# Antibody swaps at an arginine-rich surface of a DUF2255 family protein

The binder covered a surface of its target, a DUF2255 family protein, where arginine-rich loops and a charged helix lay beside a second helix and a loop carrying a glutamate. The binder was an antibody Fv, made of heavy and light variable domains. All structures and changes in binding described here came from computation, not experiment.

Target sequence: MEIETVSRDGVVHRTIIWIVADDRDAHVRSVRGARGRWYRELRDRPEGALILAGNRVPVRGVAASDAASIELVSDLLRAKYGHRSAASTESMLTPETLPTTLRLEPA

Starting design: VH: EVQLVQSGAEVKKPGASVKVSCKASGYNILLYMMYWVRQAPGQGLEWIGEIFPILDDTNFNEKFKSRATLTVDTSTSTAYLELSSLRSEDTAVYYCARGIYMNYWGQGTLVTVSS VL: DIQMTQSPSSLSASVGDRVTITCKASQNVHDDLAWFQQKPGKAPKGLIYSATTLQSGVPSRFSGSGSGTDFTLTISSLQPEDFATYYCQQYYSDAITFGQGTKVEIK

Folding the sequences together gives this model.
């Protein structure tokens, strides 16, 4: 799945991301922590989109970096991806990645 | 305990290359960004570039992009900086640092470039 | 590239003084701002990240403030071991940049 974000100078980028959801919300986290381009761009302009099978779904990135949200998203990442790629999943759980947890809301 | 231990001092002539090693212990080198920073004598800190080993992804200061190569050997938990076409102004202490906050640093490697 | 300008370039102060060092970014870096301490002959040591968060083991007399473009490192009561050069650094943009440094000398 890709997330679409826009740079400060208006350049559109699409980045492959891992996305997790519970019954209420979808969440994302930057594997590069605060250095992730899509994360930085959503902090500048929270309006972005998910690209789902070629369809553009407008979303808005909202910080979800409270302790409960971080732990929820970490648990969801382990459940969804942990059995397929332990190293890649662990890379999403480092202390540097946790503060970059966002909830994706409909735009 | 996270530790970064760098290779020893090097003396090089202009036009040569140098390869500085940074051996990581106490964590999985694959999971964190590794940064390279240098400091010329009496000068400030200058970022050279970064590597994210799990993605095998690099990003460089444009000043060094044509001459610097960053690699990681995960089997030895060692990061490398190679800097080619050395000039006298490349004389500096070269540091590796782990993580986006650069909260762990190697001890530094003095590279002296003189004729 | 985002330029980081520190003020002052150097200062002399007495033990017990409140010391303030400023750092100005040429563009908005949000809170992606770190402070480092470096003593002669040693590697830099992280003090603060995310503009205001103290690194583990750093004495509470150090504090950081600011966001966006204007940042401050404060030492509330200068100690003899605080003789060092201090650097700010932004890690928002693709190109990481440091301030030029502030040398703090103890009278």
């Amino acid at each position: 799945m890709e997330i679409e974000t826009v740079s400060r100078d208006g350049v559109v980028h699409r980045t492959i991301i891992w996305i997790v959801a519970d019954d209420r919300d979808a969440h994302v986290r930057s594997v590069r922590g605060a250095r992730g381009r899509w994360y930085r761009e959503l902090r500048d302009r929270p309006e972005g989109a998910l690209i789902l099978a070629g369809n553009r779904v407008p979303v808005r990135g909202v910080a979800a970096s409270d302790a409960a949200s971080i732990e929820l998203v970490s648990d969801l990442l382990r459940a969804k991806y942990g059995h397929r790629s332990a190293a890649s999943t662990e890379s999403m759980l480092t202390p540097e990645t946790l503060p970059t947890t966002l909830r994706l809301e409909p735009a | 305990e996270v530790q970064l231990v760098q290779s020893g001092a090097e003396v090089k002539k202009p036009g040569a290359s140098v390869k500085v090693s940074c051996k990581a212990s106490g964590y999985n080198i694959l999971l964190y960004m590794m940064y390279w920073v240098r400091q010329a004598p009496g000068q400030g800190l200058e970022w050279i570039g970064e590597i994210f080993p799990i993605l095998d992804d690099t990003n460089f200061n444009e000043k060094f992009k044509s001459r610097a190569t960053l690699t990681v050997d995960t089997s030895t938990s060692t990061a490398y900086l190679e800097l080619s076409s050395l000039r006298s102004e490349d004389t500096a202490v070269y540091y590796c640092a782990r993580g986006i906050y650069m909260n762990y640093w190697g001890q530094g490697t003095l590279v002296t470039v003189s004729s | 590239d985002i330029q980081m300008t520190q003020s002052p370039s150097s200062l002399s102060a007495s033990v017990g003084d409140r010391v303030t060092i400023t750092c100005k970014a040429s563009q908005n870096v949000h809170d992606d701002l770190a402070w480092f301490q470096q003593k002669p002959g040693k590697a830099p040591k992280g003090l603060i990240y995310s503009a205001t968060t103290l690194q583990s083991g750093v004495p509470s007399r150090f504090s950081g403030s600011g966001s966006g473009t204007d940042f401050t490192l404060t030492i509330s009561s200068l100690q003899p071991e605080d003789f060092a050069t201090y650097y700010c650094q932004q890690y928002y943009s693709d190109a990481i940049t440091f301030g030029q440094g502030t040398k703090v000398e103890i009278k």

Numbering is sequential along each chain and follows no antibody scheme. Binder residues are marked heavy or light, and all others belong to the target. Each design was made from and compared with the incumbent, the best design up to that point.

## The heavy-chain loops and the surroundings of R35

Heavy Y32L replaced a CDR-H1 tyrosine that rested against target T94 and E96. The modelled interaction became far weaker, and the starting design remained the incumbent. The variant could not be placed reliably on the target. Leucine is hydrophobic but lacks both the flat ring and the hydroxyl, so it probably fitted this target loop poorly.

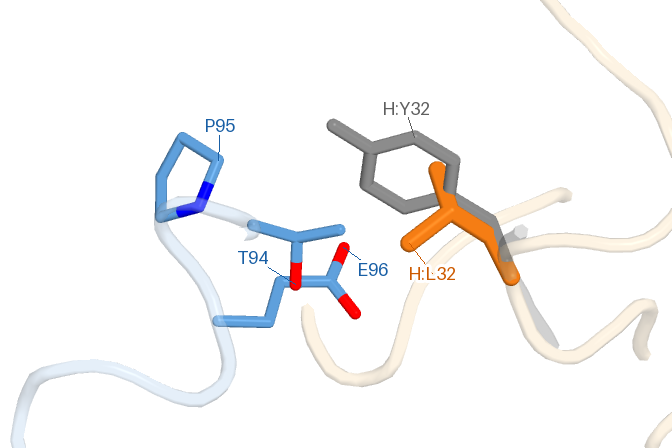
Heavy Y32L is shown with target T94, P95 and E96, with the old side chain in gray, the new one in orange and target residues in blue. In every panel, a dashed line is a polar contact in that particular model; a bond that most other predictions lack is treated as absent in the text.

Heavy L31F+N59F changed a CDR-H1 leucine lying against target E90 and S91 and a CDR-H2 asparagine that grazed R35. The pair was expected to reduce affinity and was dropped. Heavy F31 kept the leucine's partners and reached A87, while heavy F59 found no lasting contact. The added aromatic bulk apparently offered little, although the loss could not be assigned to either swap.

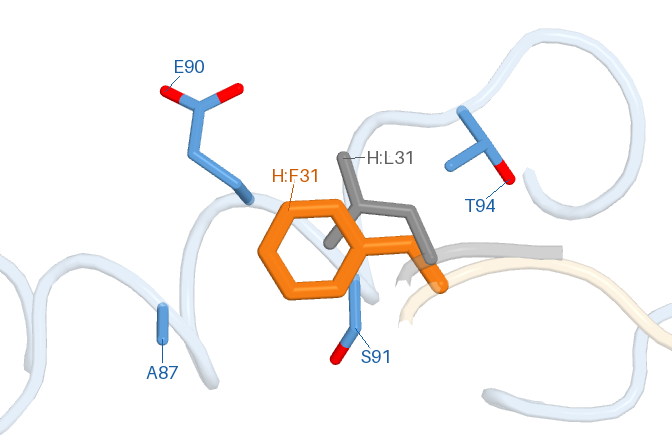
Heavy L31F is shown beside target A87, E90, S91 and T94.

In heavy L55W + light I96D, the original CDR-H2 leucine only skimmed target V31 and R32, and the CDR-L3 isoleucine lay against R35. The modelled interaction weakened, leaving the incumbent in place. Heavy W55 met W18, V31 and S88 and hydrogen-bonded to S91, light D96 formed a salt bridge with R35, and heavy M33 and heavy Y35 also gained contacts. However, heavy I54 lost S91, heavy I100 lost A34, and light D31 lost its salt bridge to R43. These losses, or the cost of removing water from the new aspartate, may have outweighed the gains.

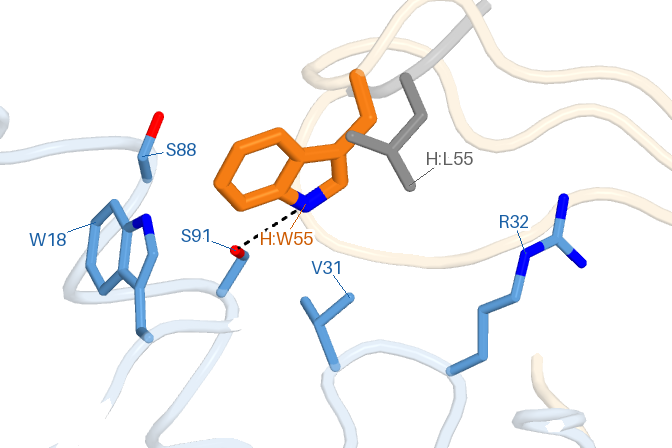
Heavy L55W is shown among target W18, V31, R32, S88 and S91.

Heavy Y35R+D57S replaced a tyrosine at the fringe of target R35 and an aspartate that lay against R32 and formed a salt bridge with it. Predicted affinity fell sharply, and the design was set aside. No dependable binding geometry emerged. Adding a positive charge and removing a negative one beside two target arginines plausibly spoiled the charge match.

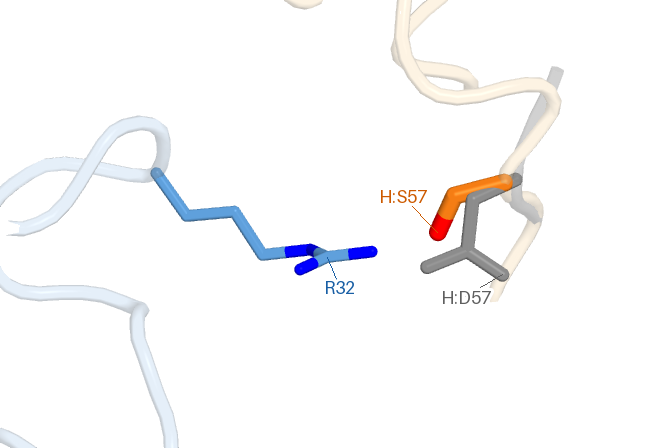
Heavy D57S is shown with target R32, the variant laid onto the incumbent's pose.

Heavy Y32K returned to the tyrosine that contacted target T94 and E96. This swap was expected to reduce affinity greatly and was not kept. Lysine could in principle pair with E96, but the model gave no trustworthy complex. Together with the leucine result, this suggested that the site depended on the tyrosine's broad ring, which neither an aliphatic group nor a complementary charge replaced.

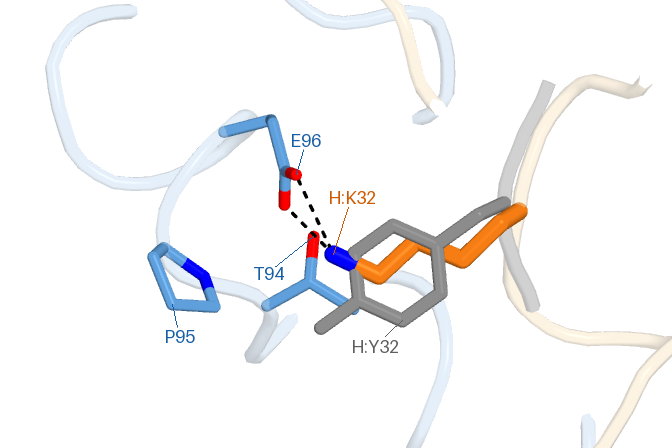
Heavy Y32K is shown next to target T94, P95 and E96.

## CDR-H3 and the target loop at E96

Heavy I100V+N103D altered two CDR-H3 residues. The isoleucine touched target G33, A34, R35 and E96 and made a backbone hydrogen bond to E96, which the asparagine only just reached. The modelled interaction grew stronger, and this design became the incumbent. Heavy V100 retained R35, E96 and the hydrogen bond but gave up G33 and A34, while heavy D103 put a negative charge near E96. These contacts did not explain the gain. Valine may have fitted more easily, but neither swap was tested alone.

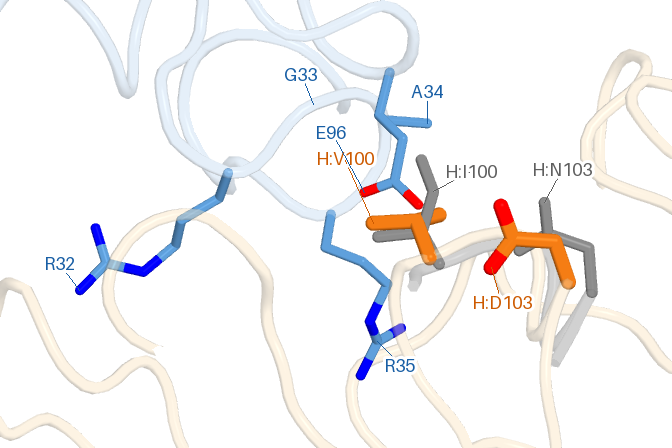
Heavy I100V+N103D is shown with target R32, G33, A34, R35 and E96.

## The flanking helices

Heavy L31I + light D94E changed the leucine against target E90 and S91, along with a CDR-L3 aspartate that had salt bridges to R37 and R40 and a backbone hydrogen bond to R35. Predicted affinity was essentially unchanged, so the incumbent stayed. Heavy I31 added contact with T94, whereas light E94 kept the backbone bond but lost both salt bridges. The effects may have cancelled, or both may have been small.

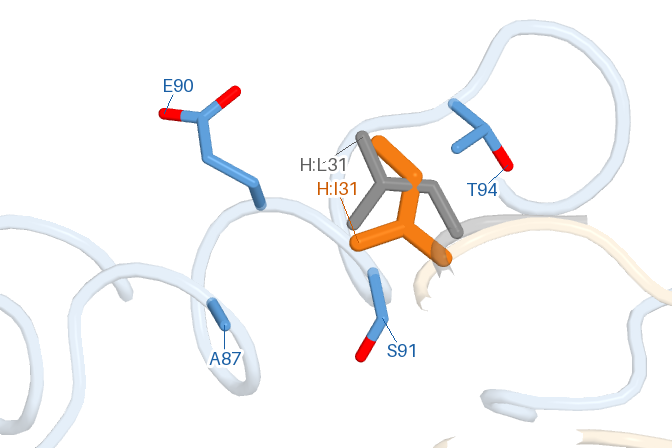
Heavy L31I is shown alongside target A87, E90, S91 and T94.

Light H30N+Y92W replaced two residues that hydrogen-bonded to target D44. The CDR-L1 histidine also leaned on R43, and the CDR-L3 tyrosine lay against R8 and R40, with a hydrogen bond to R8 and a backbone one to R40. The pair was expected to enhance affinity, and both swaps were carried forward. Light N30 preserved the bond to D44 but left R43. Light W92 lost the tyrosine's bonds to R8 and D44, kept the backbone bond, and spread across R8, R40 and D44. A broad indole ring often suits the flat charged groups of arginines, which may have helped, although its share of the gain was not isolated.

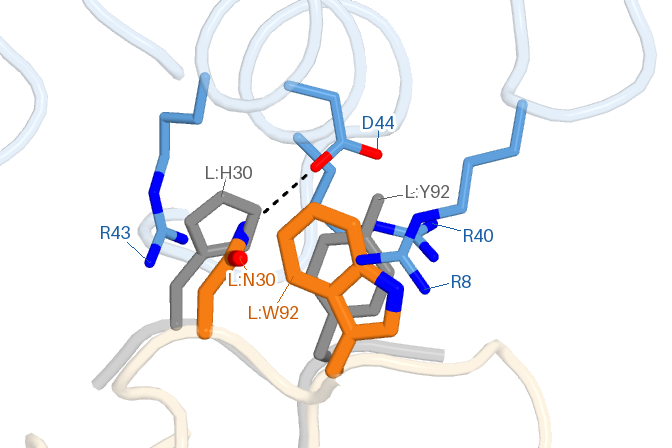
Light H30N+Y92W is shown with target R8, R40, R43 and D44.

## Around target R35 and E96

Heavy L31A+E50D shortened both the leucine on target E90 and S91 and the CDR-H2 glutamate paired with R35. The result was a weaker modelled interaction, and neither swap was retained. Heavy D50 still formed the salt bridge, but heavy A31 left the helix and only brushed T94, P95 and E96. Lost packing was a likely contributor, though the shorter acid could also have strained the bridge.

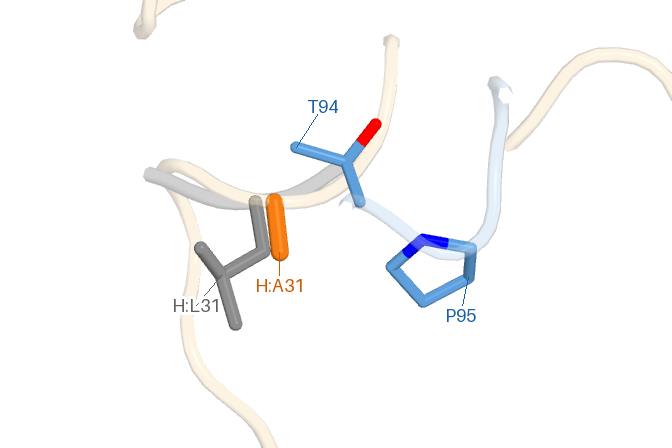
Heavy L31A is shown near target T94 and P95, the old binder laid onto the new pose.

Heavy V100N + light D32R replaced the valine that contacted target R35 and E96 and the CDR-L1 aspartate that bridged to R43. A large drop in affinity was predicted, and the incumbent stood. The variant had no well-defined position on the target. Charge reversal probably turned attraction to R43 into repulsion, and a polar asparagine may have been ill suited to the valine's packing role.

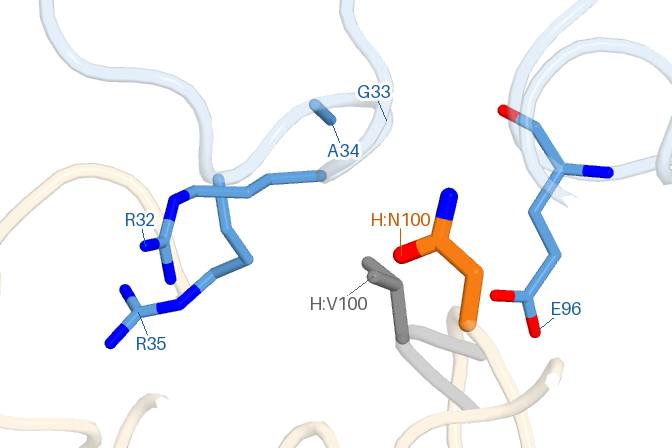
Heavy V100N is shown with target R32, G33, A34, R35 and E96, the variant laid onto the incumbent's pose.

Heavy Y35F + light Y91F removed the hydroxyls from two tyrosines. The heavy-chain one made marginal contact with target R35, while the light-chain one sat against A34 and R35 and formed a backbone hydrogen bond to R35. The modelled interaction stayed about as strong, and the swaps were not adopted. Heavy F35 remained marginal, and light F91 kept A34 and the backbone bond while losing its packing against R35. Neither hydroxyl appeared essential.

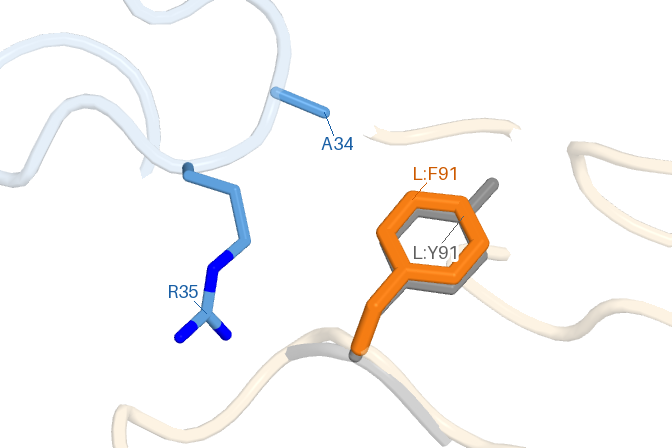
Light Y91F is shown beside target A34 and R35.

Heavy G99N gave a side chain to a CDR-H3 glycine that scarcely reached target E96. The modelled interaction became much weaker, so the glycine stayed. Heavy N99 engaged E96 no more closely, and neighbouring heavy V100 lost its backbone hydrogen bond to that residue. Glycine's small size or backbone freedom probably allowed the loop shape needed for this bond.

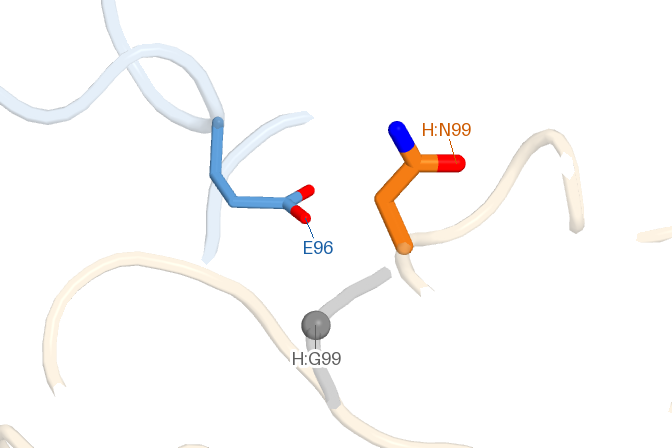
Heavy G99N is shown with target E96.

Heavy M33P replaced a CDR-H1 methionine that lay against target R35. The swap was expected to enhance affinity and joined the incumbent. Proline itself only grazed E96, but contacts shifted around it. Heavy F52 moved from V31 to R35, heavy I54 gained S88, heavy L55 settled against V31, and heavy D103 was no longer close to the like charge of E96. The benefit was therefore probably indirect, with a smaller, more rigid residue letting CDR-H2 sit better on the target.

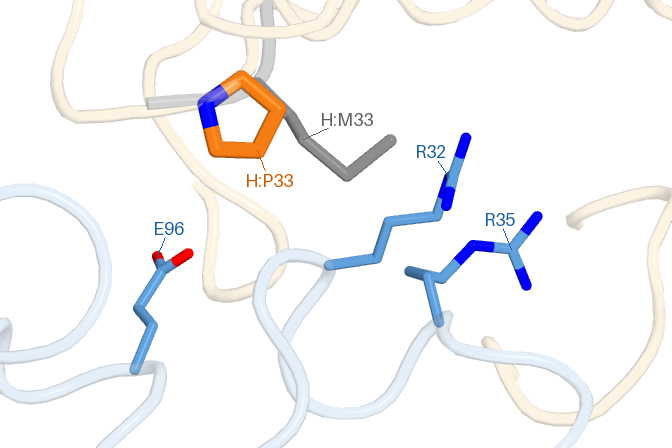
Heavy M33P is shown among target R32, R35 and E96.

## Packing and charge across both chains

Heavy I54L + light D32E made two conservative changes, to the CDR-H2 isoleucine on target A87, S88 and S91 and to the aspartate paired with R43. Expected affinity declined, and the pair was discarded. Heavy L54 held A87 and S88 but lost S91, light E32 kept the salt bridge, and heavy D103 again approached E96. Altered branching or the longer acid may have nudged the binder into a less favorable position.

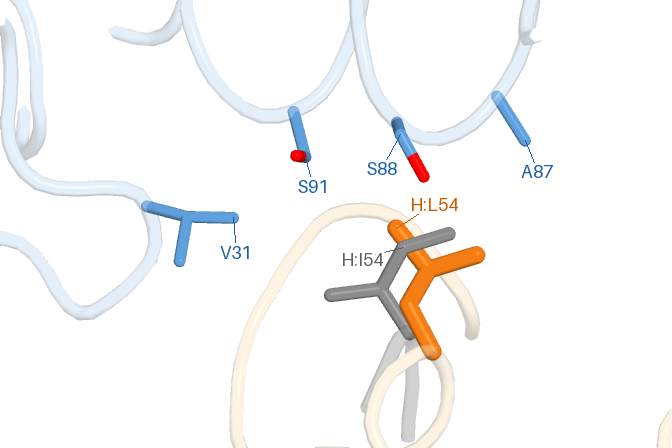
Heavy I54L is shown next to target V31, A87, S88 and S91.

Heavy Y32F + light S93R changed the tyrosine on target T94 and E96 and a CDR-L3 serine with a backbone hydrogen bond to R35. The modelled interaction got weaker, and the incumbent was kept. Both new residues preserved those contacts, but light R93 brought positive charge close to R8, which lost its backbone hydrogen bond with light N28 and its packing with light W92. Repulsion seemed the likelier cause, although a cost from the missing hydroxyl could not be excluded.

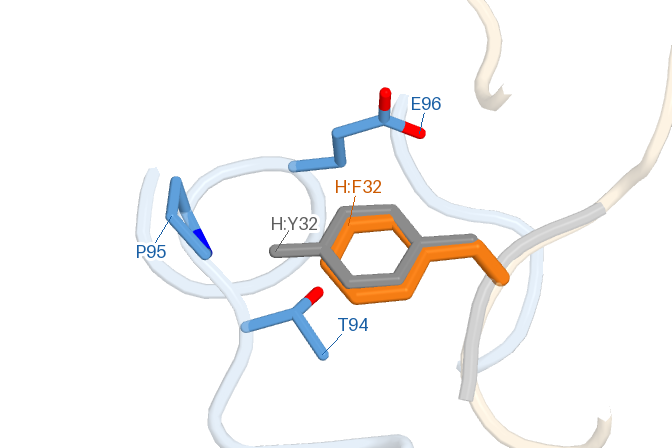
Heavy Y32F is shown with target T94, P95 and E96.

Heavy V100K + light S93R combined the same serine swap with a lysine in place of the valine against target R35 and E96. This design was expected to reduce affinity severely and was rejected. Its bound arrangement was too uncertain to assign contacts. The fall exceeded that of the other design containing light R93, suggesting that a long, positive side chain fitted poorly beside R35 despite the nearby E96.

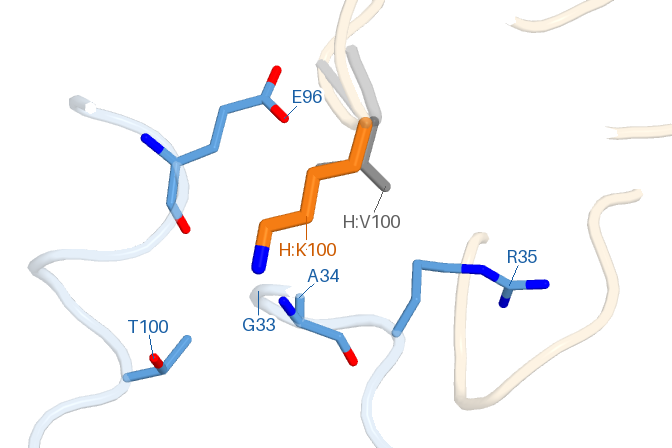
Heavy V100K is shown with target G33, A34, R35, E96 and T100, the variant laid onto the incumbent's pose.

## The whole interface

The best design overall carried heavy M33P+I100V+N103D and light H30N+Y92W. Its modelled interaction was far stronger than that of the starting design, and its interface was predicted with confidence.

Final design: VH: EVQLVQSGAEVKKPGASVKVSCKASGYNILLYPMYWVRQAPGQGLEWIGEIFPILDDTNFNEKFKSRATLTVDTSTSTAYLELSSLRSEDTAVYYCARGVYMDYWGQGTLVTVSS VL: DIQMTQSPSSLSASVGDRVTITCKASQNVNDDLAWFQQKPGKAPKGLIYSATTLQSGVPSRFSGSGSGTDFTLTISSLQPEDFATYYCQQYWSDAITFGQGTKVEIK

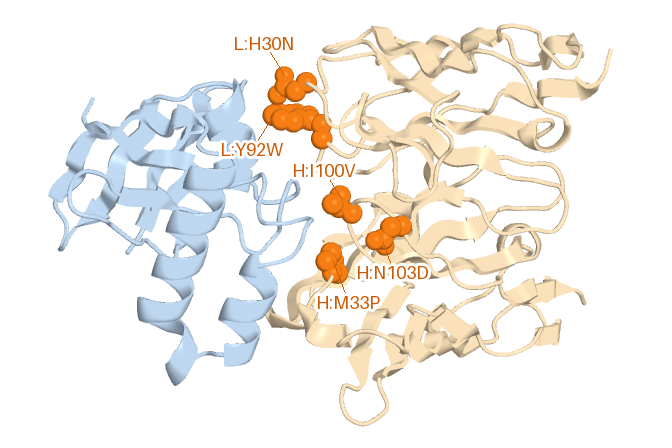
The final complex is shown with the target in pale blue, the binder in pale orange and side chains that differ from the start as orange spheres.

The predictions favored a binder that met the target's arginines with acids: heavy E50 at R35, heavy D57 at R32, light D32 at R43 and light D94 at R40, although the last bridge was lost in one design without a net penalty. They also favored aromatic faces, with heavy Y32 on T94 and E96, heavy F52 on R32 and R35, and light W92 across R8, R40, R43 and D44, accompanied by a polar light N30 at D44.

Aliphatic side chains at heavy L31 and heavy I54 covered the helix from A87 to S91. Near the centre, the predictions preferred compact residues, namely heavy P33, heavy G99 and heavy V100, with backbone hydrogen bonds running from CDR-H3 to E96 and from CDR-L3 to R35. They argued against removing the ring of heavy Y32, enlarging heavy G99, or assuming that extra bulk and contacts would help. Every design that added positive charge, alone or with another swap, had lower predicted affinity.